# Substitutions in an antibody Fv against a GIY-YIG nuclease family protein

The target is a bacterial GIY-YIG nuclease family protein: MSTQVKIGDRTFSCVKLSEANFKDIAAVYVILCVEKGGSWTVLDVGQSGEVGTRINSHDRQSCWESNCTNKNIWVCVYPMPSSQYSKDDRTQFESFLRKKYNPPCGER

The starting Fv, with heavy (HC) and light (LC) chains each numbered sequentially: VH: EVQLVESGGGLVQPGGSLRLSCATSGYTYRLNSMHWVRQAPGKGLEWVASINLVYNEKNYNQRFKGRFTISLDKSKRTAYLQMNSLRAEDTAVYYCASRAKDGLEYWGQGTLVTVSS VL: DIQMTQSPSSLSASVGDRVTITCRASQSVILFDENMLHWYQQKPGKAPKVLISYASSLQSGVPSRFSGSGSGTDFTLTISSLQPEDFATYYCQHFGFSTYTFGQGTKVEIK

In silico complex, binder last:
């Protein structure tokens, strides 16, 4: 079941990591640790031209789990299709979110 | 054992300003957010504003249209509500409240603000 | 903004009665697969006290005669056998990401 979440003044579509099945689209993604009651912290931010593949095989999942003790991890996606956005646009939005939230996972 | 104590209420004329304080003590580092909630005489509860303690994000009830500002001084463990352009309908008891993981778990005693000409 | 509507606005009841209070949200209050709805009790001259969190989770120290149910838009607070100390005003509250809306309250009075 998806939830709409405002992150960095944009609306993201979020699902549990265990239920994630994204198509391979160009997007910025945010990984959240969600506490009971909907409070969240940002574990990681990234971008990909193939977000479904990126999420399914992500190297940093062990970092996410070690920084989210309740294991309630959600994946949030903001589509930025190539017809409308460049990779530079995605990278700039990714960088803005990393500066704003200072995630413990993901180096660039 | 978290304790919240409001202060700064009183009588003020319409158009005036007032700053409320909420001093916190006890076990405050587990808190998620600080809130202001008001209650006009004989009326229900109305949420006013909050500040998220993780990302310092401030949120406001749109009904106040920028007249009220929440802030936090972490060194003094004190939240504030700056109220400007006060109107008679702002007359209420103002509570500070805090959330750790559930609903608003901790409440102060309230401070009365009376706006009257 | 989500509107929260309680019913009834007031009721009169006797000690021992079963009391039911409803709360309806103008749209679903589910975020992250969880009902973001809480119930509070307030006695005259006192600050509110949280009774039930997340629609159905009883807070520590709250008597088991209190229970909550419902999901999405429709919620119920039940007091299975009303006690003298339960005469109070009850509020439901939704909190989302940026707003924390209370219902208008339900006053439970002695008959």
């Amino acid at each position: 079941m998806s939830t709409q979440v405002k992150i960095g003044d944009r609306t993201f579509s979020c699902v549990k990591l265990s239920e994630a099945n994204f198509k391979d689209i160009a997007a910025v993604y945010v990984i959240l640790c969600v506490e009971k009651g909907g409070s969240w912290t940002v574990l990681d931010v990234g971008q990909s031209g193939e977000v479904g593949t990126r999420i399914n095989s992500h190297d940093r999942q062990s970092c996410w789990e070690s920084n989210c003790t309740n294991k309630n991890i959600w994946v949030c996606v903001y589509p930025m299709p190539s017809s409308q956005y460049s990779k530079d646009d995605r990278t700039q939005f990714e960088s803005f979110l990393r500066k704003k939230y200072n995630p413990p996972c993901g180096e660039r | 054992e978290v304790q919240l104590v409001e202060s700064g209420g009183g009588l003020v004329q319409p158009g005036g300003s007032l700053r409320l304080s909420c001093a916190t003590s006890g076990y405050t580092y587990r808190l998620n957010s600080m809130h202001w909630v008001r209650q006009a005489p004989g009326k229900g509860l109305e949420w006013v504003a909050s500040i998220n303690l993780v990302y310092n994000e401030k949120n406001y009830n749109q009904r106040f249209k920028g007249r009220f500002t929440i802030s936090l001084d972490k060194s003094k463990r004190t939240a504030y509500l700056q109220m400007n352009s006060l109107r008679a309908e702002d007359t209420a008891v103002y509570y500070c409240a805090s959330r750790a993981k559930d609903g608003l778990e901790y409440w102060g005693q309230g401070t009365l603000v009376t706006v009257s000409s | 903004d989500i509107q929260m509507t309680q019913s009834p606005s007031s009721l009169s009841a006797s000690v021992g009665d079963r009391v039911t209070i409803t709360c309806r949200a103008s749209q679903s209050v589910i975020l992250f697969d969880e009902n973001m709805l809480h119930w509070y009790q307030q006695k005259p001259g006192k600050a509110p006290k949280v009774l039930i969190s997340y629609a159905s989770s009883l807070q520590s120290g709250v008597p088991s005669r209190f229970s909550g149910s419902g999901s999405g838009t429709d919620f119920t607070l039940t007091i299975s056998s009303l006690q003298p100390e339960d005469f109070a005003t009850y509020y439901c509250q939704h909190f989302g990401f940026s707003t924390y809306t209370f219902g208008q309250g339900t006053k439970v009075e002695i008959k």

All structures and outcomes here are computed predictions, not experimental measurements.

## Design 1: HC Y55->L

Relative to the starting Fv, is HC Y55->L predicted to bind more tightly or more loosely?

Far more loosely, so the start remains the incumbent, the best design so far. In CDR-H2, the tyrosine lies against target W40, T41 and Y101 and hydrogen-bonds to the V42 backbone. Leucine yields no reliable model of the complex, plausibly because it lacks both ring and hydroxyl.

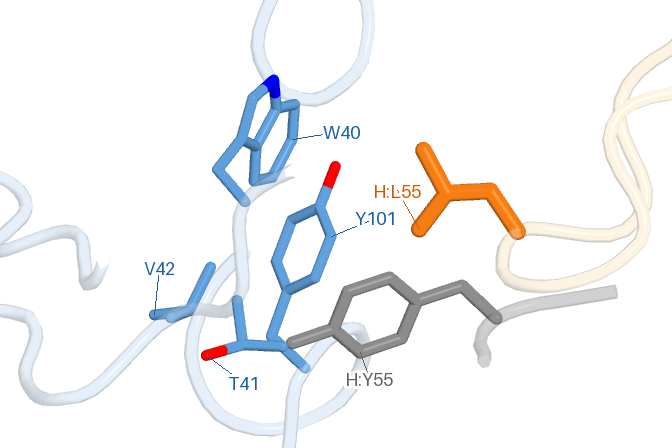
HC Y55->L with target W40, T41, V42 and Y101, showing the old side chain gray, the new one orange and the target's residues blue. Throughout, dashed lines are the polar contacts of just the one model drawn; the discussion ignores those that don't recur across predictions.

## Design 2: HC Y55->E and LC E34->I

Could HC Y55->E with LC E34->I give the binder a tighter hold?

No, the predicted hold is far looser. Glutamate replaces the ring beside target W40 with a charge, while isoleucine replaces a CDR-L1 residue touching target K36 and G37. The variant cannot be placed reliably, and neither substitution's effect is isolated.

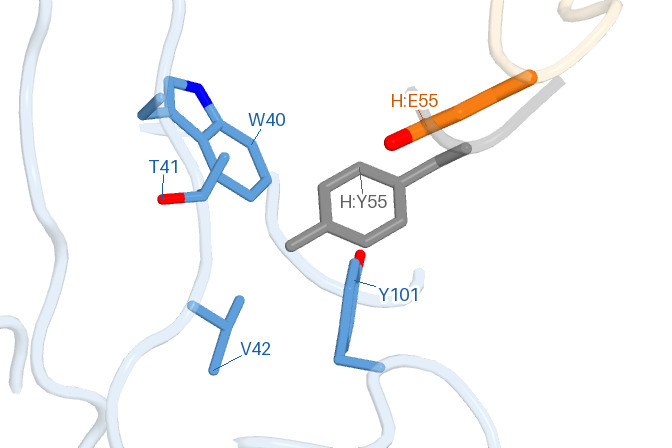
HC Y55->E with target W40, T41, V42 and Y101.

## Design 3: LC E34->T

Hypothetically, would LC E34->T make binding worse or better?

Neither, in the prediction, so the incumbent stays. Glutamate rests against target K36 and hydrogen-bonds to the G37 backbone, whereas threonine makes no lasting contact. LC Y54 also loses its bond to that backbone, while LC F97 gains contact with target K6. The lost contacts seem dispensable or compensated.

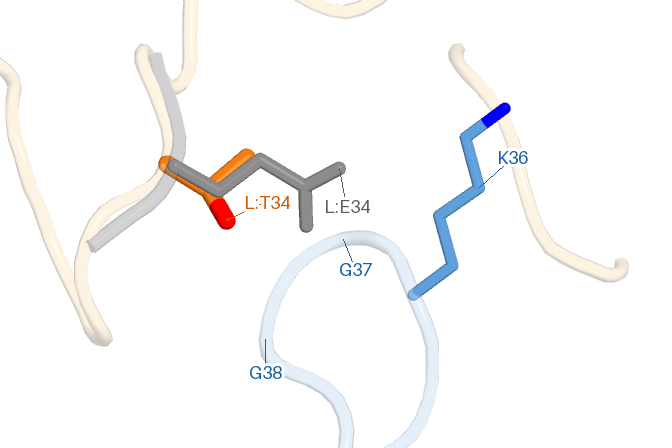
LC E34->T with target K36, G37 and G38.

## Design 4: HC Y55->W and LC L31->T

True or false: HC Y55->W with LC L31->T binds less tightly than the incumbent.

True, predicted binding is far weaker, and no dependable complex emerges. LC L31 only grazes target T3, so suspicion falls on the tryptophan, although it is not tested alone. Its larger ring may fit poorly, and it lacks tyrosine's hydroxyl.

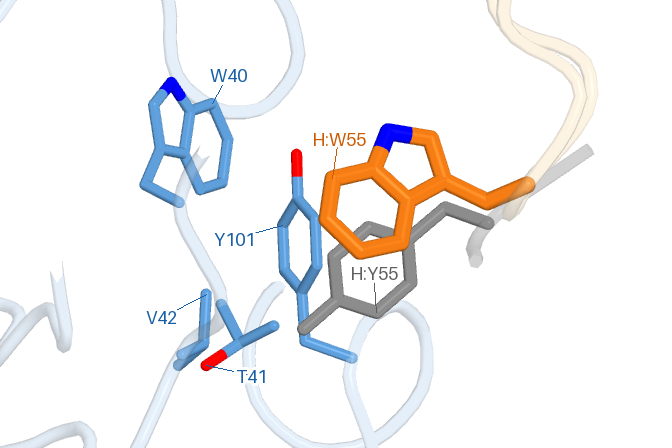
HC Y55->W with target W40, T41, V42 and Y101.

## Design 5: HC N32->K

Relative to the incumbent, is HC N32->K a tighter or a looser binder?

Tighter, as modelled, and it becomes the incumbent. The CDR-H1 asparagine hydrogen-bonds to target S39. Lysine lies against that serine and forms a salt bridge with target E35. Its length and positive charge probably help by bringing an acidic partner within reach.

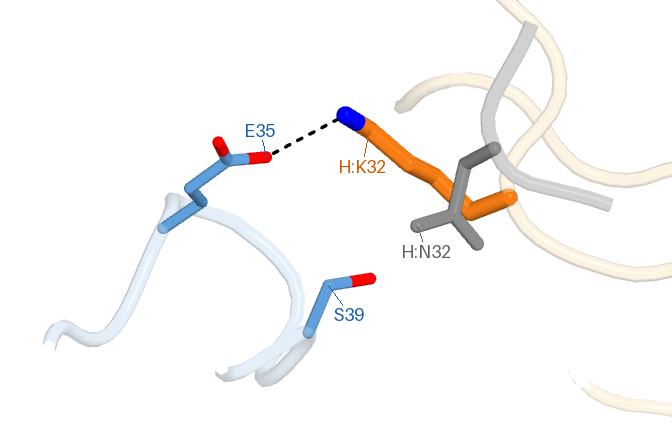
HC N32->K with target E35 and S39.

## Design 6: HC E57->I and LC F95->Y

Could HC E57->I with LC F95->Y tighten the hold?

No, the computed hold stays similar, and neither is kept. In CDR-H2, isoleucine still touches target K100 and Y101 but gives up glutamate's salt bridge and hydrogen bond to them. LC position 95 makes no consistent contact with either side chain, and LC F97 loses touch with target V5. The glutamate's polar contacts appear optional.

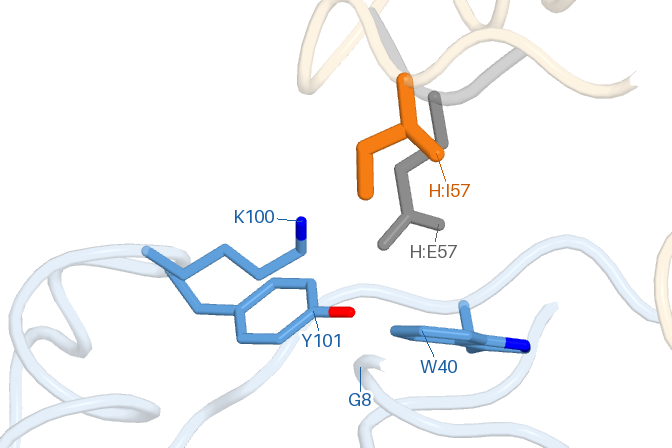
HC E57->I with target G8, W40, K100 and Y101.

## Design 7: HC R99->N and LC L31->N

Would HC R99->N with LC L31->N make this binder worse or better?

Better, by prediction, and both enter the incumbent. In CDR-H3, arginine's hydrogen bond to target S39 disappears with no lasting replacement. LC position 31 touches target T3 both before and after. These contacts do not explain the gain, and neither substitution can be credited alone.

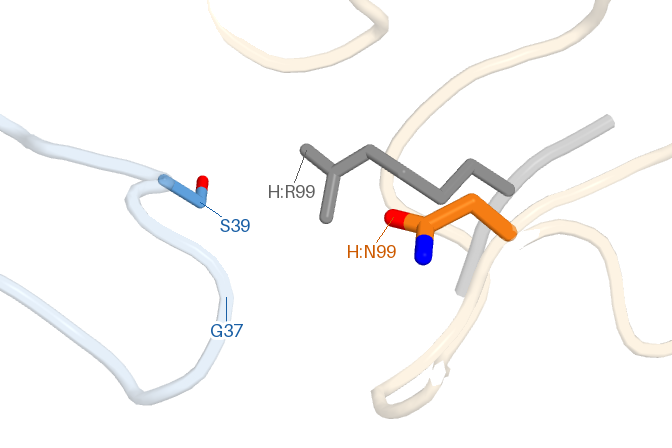
HC R99->N with target G37 and S39.

## Design 8: HC E57->D

True or false: HC E57->D binds less tightly than the incumbent.

False; predicted binding is roughly equal, so glutamate stays. In this incumbent's model, HC E57 has no persistent contact, whereas aspartate forms a salt bridge with target K100 and touches and hydrogen-bonds to Y101. HC Y55 gains packing against target V42, and HC N59 bonds to target K6, while LC F97 leaves target T3. The added contacts bring no evident benefit.

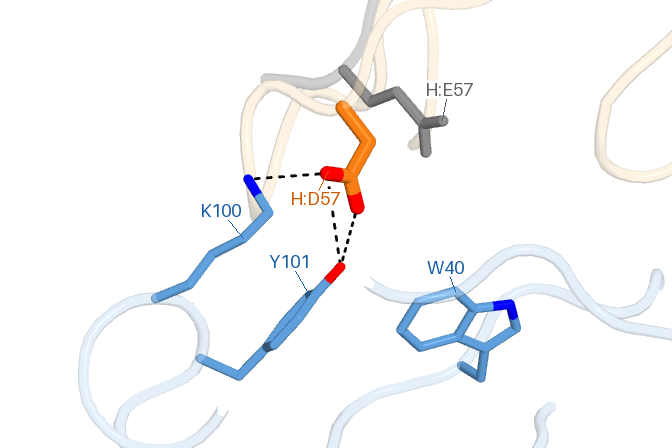
HC E57->D with target W40, K100 and Y101.

## Design 9: LC F97->I

Compared with the incumbent, does LC F97->I bind more tightly or more loosely?

More tightly, in the model, making it the new incumbent. Both side chains at this CDR-L3 position sit against target T3 and V5, so the contacts alone do not explain the improvement. A branched aliphatic group may fit these small residues better than a flat ring.

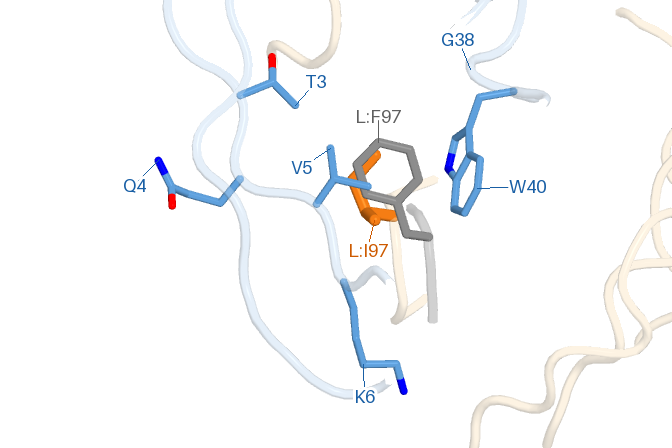
LC F97->I with target T3, Q4, V5, K6, G38 and W40.

## Design 10: LC I97->V

Could LC I97->V give a tighter hold on the target?

No, the expected hold is similar, and isoleucine stays. Valine, one carbon smaller, keeps contact with target V5 but loses T3, which LC N31 also stops touching. This suggests that hydrophobic contact with target V5 matters more here than reaching T3.

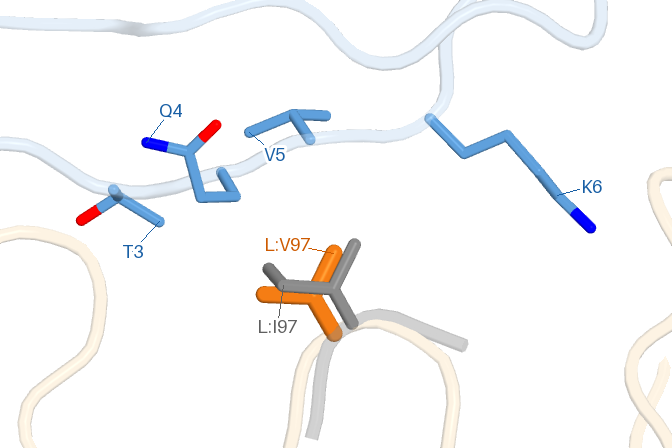
LC I97->V with target T3, Q4, V5 and K6.

## Design 11: HC Y55->L

Would HC Y55->L make the present incumbent worse or better at binding?

Far worse, according to the prediction, and it is discarded. Tyrosine still meets target W40, T41 and Y101 and bonds to the V42 backbone, and leucine again gives no trustworthy arrangement. The gains elsewhere apparently cannot replace these contacts.

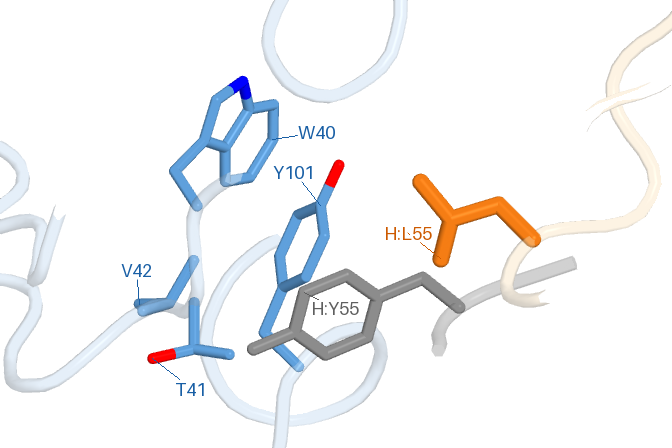
HC Y55->L with target W40, T41, V42 and Y101.

## Design 12: LC F32->H

True or false: LC F32->H binds less tightly than the incumbent.

True, modelled binding is far weaker. This CDR-L1 phenylalanine nestles among target T3, V5, L32, V34, G38, W40 and W74, and its backbone hydrogen-bonds to T3. With histidine, the complex cannot be modelled confidently. A smaller, polar ring probably suits this largely hydrophobic patch poorly.

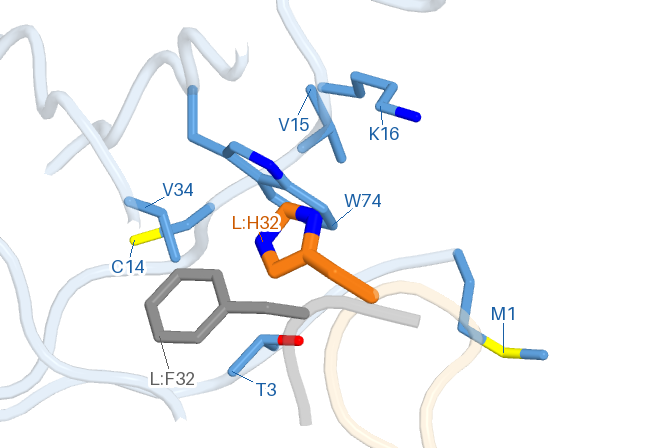
LC F32->H, overlaid on the earlier design's pose, with target residues including T3, K16, V34 and W74.

## Design 13: LC N31->E

Relative to the incumbent, is LC N31->E a tighter or a looser binder?

Neither; predicted affinity is about the same, so asparagine stays. Both residues lie against target T3, and the added charge finds no partner. Elsewhere, HC E57 loses the salt bridge it makes with target K100 in this incumbent, again suggesting that the bridge is expendable.

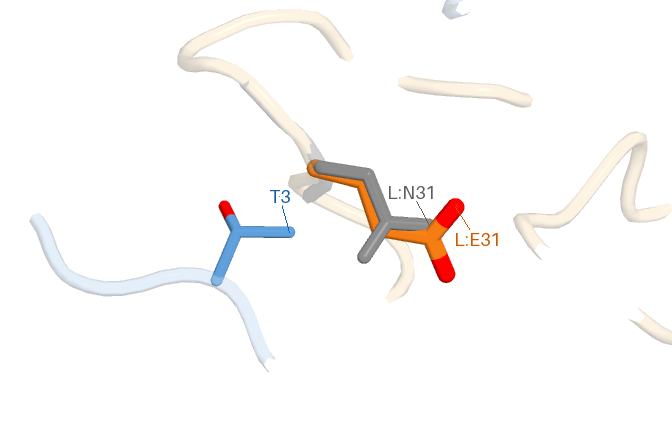
LC N31->E with target T3.

## Design 14: HC E57->F

Could HC E57->F strengthen the binder's hold?

No, the computed hold is far looser. Phenylalanine touches target K100 and Y101 without glutamate's salt bridge or hydrogen bond. The isoleucine design tolerates those losses, so the ring's bulk is a likelier cause. It may shift the interface, since LC E34 loses its salt bridge with target K36 and LC I97 loses contact with target T3.

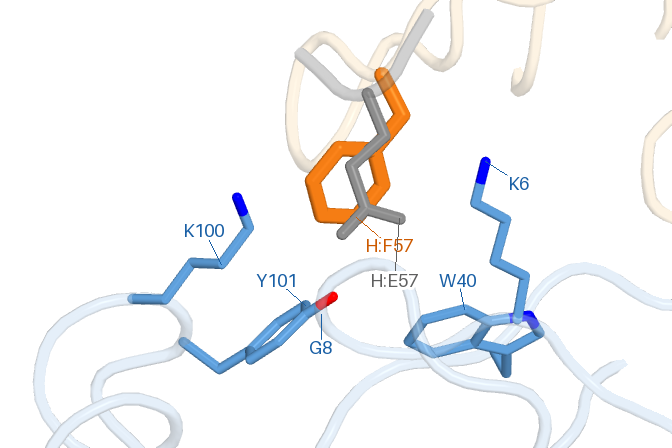
HC E57->F with target K6, G8, W40, K100 and Y101.

## Design 15: LC F32->L

Hypothetically, would LC F32->L make binding worse or better?

Far worse, as predicted, and the incumbent stands. Phenylalanine spans the patch around target V5, L32, V34, W40 and W74, whereas the leucine variant has no reliable placement. Since leucine is also hydrophobic, the ring's size and flat shape probably matter too.

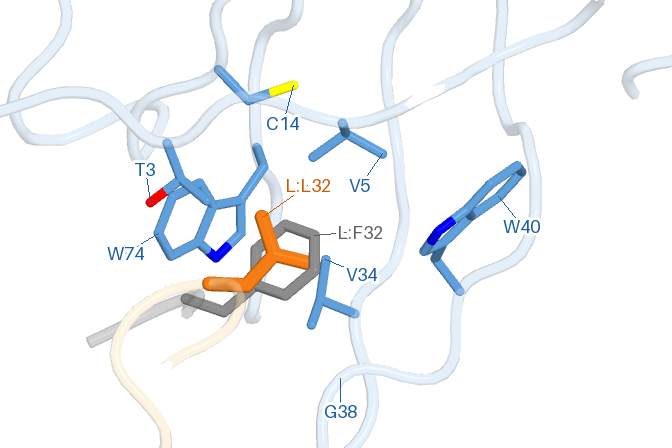
LC F32->L with target residues including V5, V34, W40 and W74.

## What the predictions favor

The best overall is design 9, which carries HC N32->K, HC R99->N, LC L31->N and LC F97->I. It is predicted to bind far better than the start, with a confidently modelled interface.

Its sequence: VH: EVQLVESGGGLVQPGGSLRLSCATSGYTYRLKSMHWVRQAPGKGLEWVASINLVYNEKNYNQRFKGRFTISLDKSKRTAYLQMNSLRAEDTAVYYCASNAKDGLEYWGQGTLVTVSS VL: DIQMTQSPSSLSASVGDRVTITCRASQSVINFDENMLHWYQQKPGKAPKVLISYASSLQSGVPSRFSGSGSGTDFTLTISSLQPEDFATYYCQHFGISTYTFGQGTKVEIK

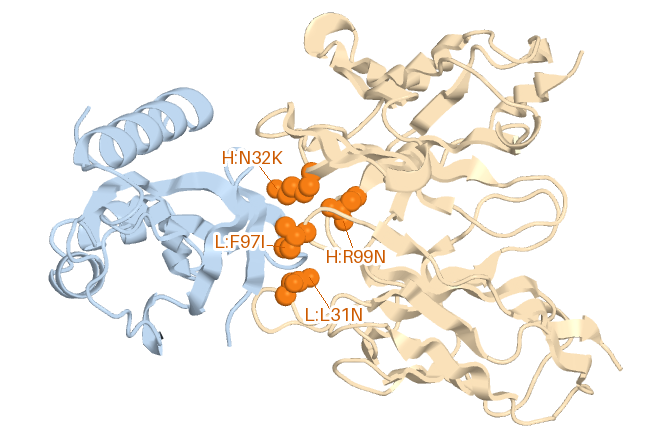
The final complex, with the target pale blue, the binder pale orange and side chains that differ from the start as orange spheres.

The predictions favor two aromatic anchors: phenylalanine at LC 32, on the target's hydrophobic patch around V34, W40 and W74, and tyrosine at HC 55, against target W40, T41 and Y101 and bonded to the V42 backbone. Around them, they favor lysine at HC 32, reaching target E35, and isoleucine or valine at LC 97, against target V5. Asparagines at HC 99 and LC 31 are favored as a pair, for reasons the contacts leave open.

There is latitude elsewhere. LC 31 accepts glutamate, LC 34 accepts threonine in the starting Fv, and HC 57 accepts aspartate or, alongside LC F95->Y, isoleucine. The predictions argue against phenylalanine at HC 57 and against every tested replacement of either anchor, even those that remain hydrophobic or aromatic.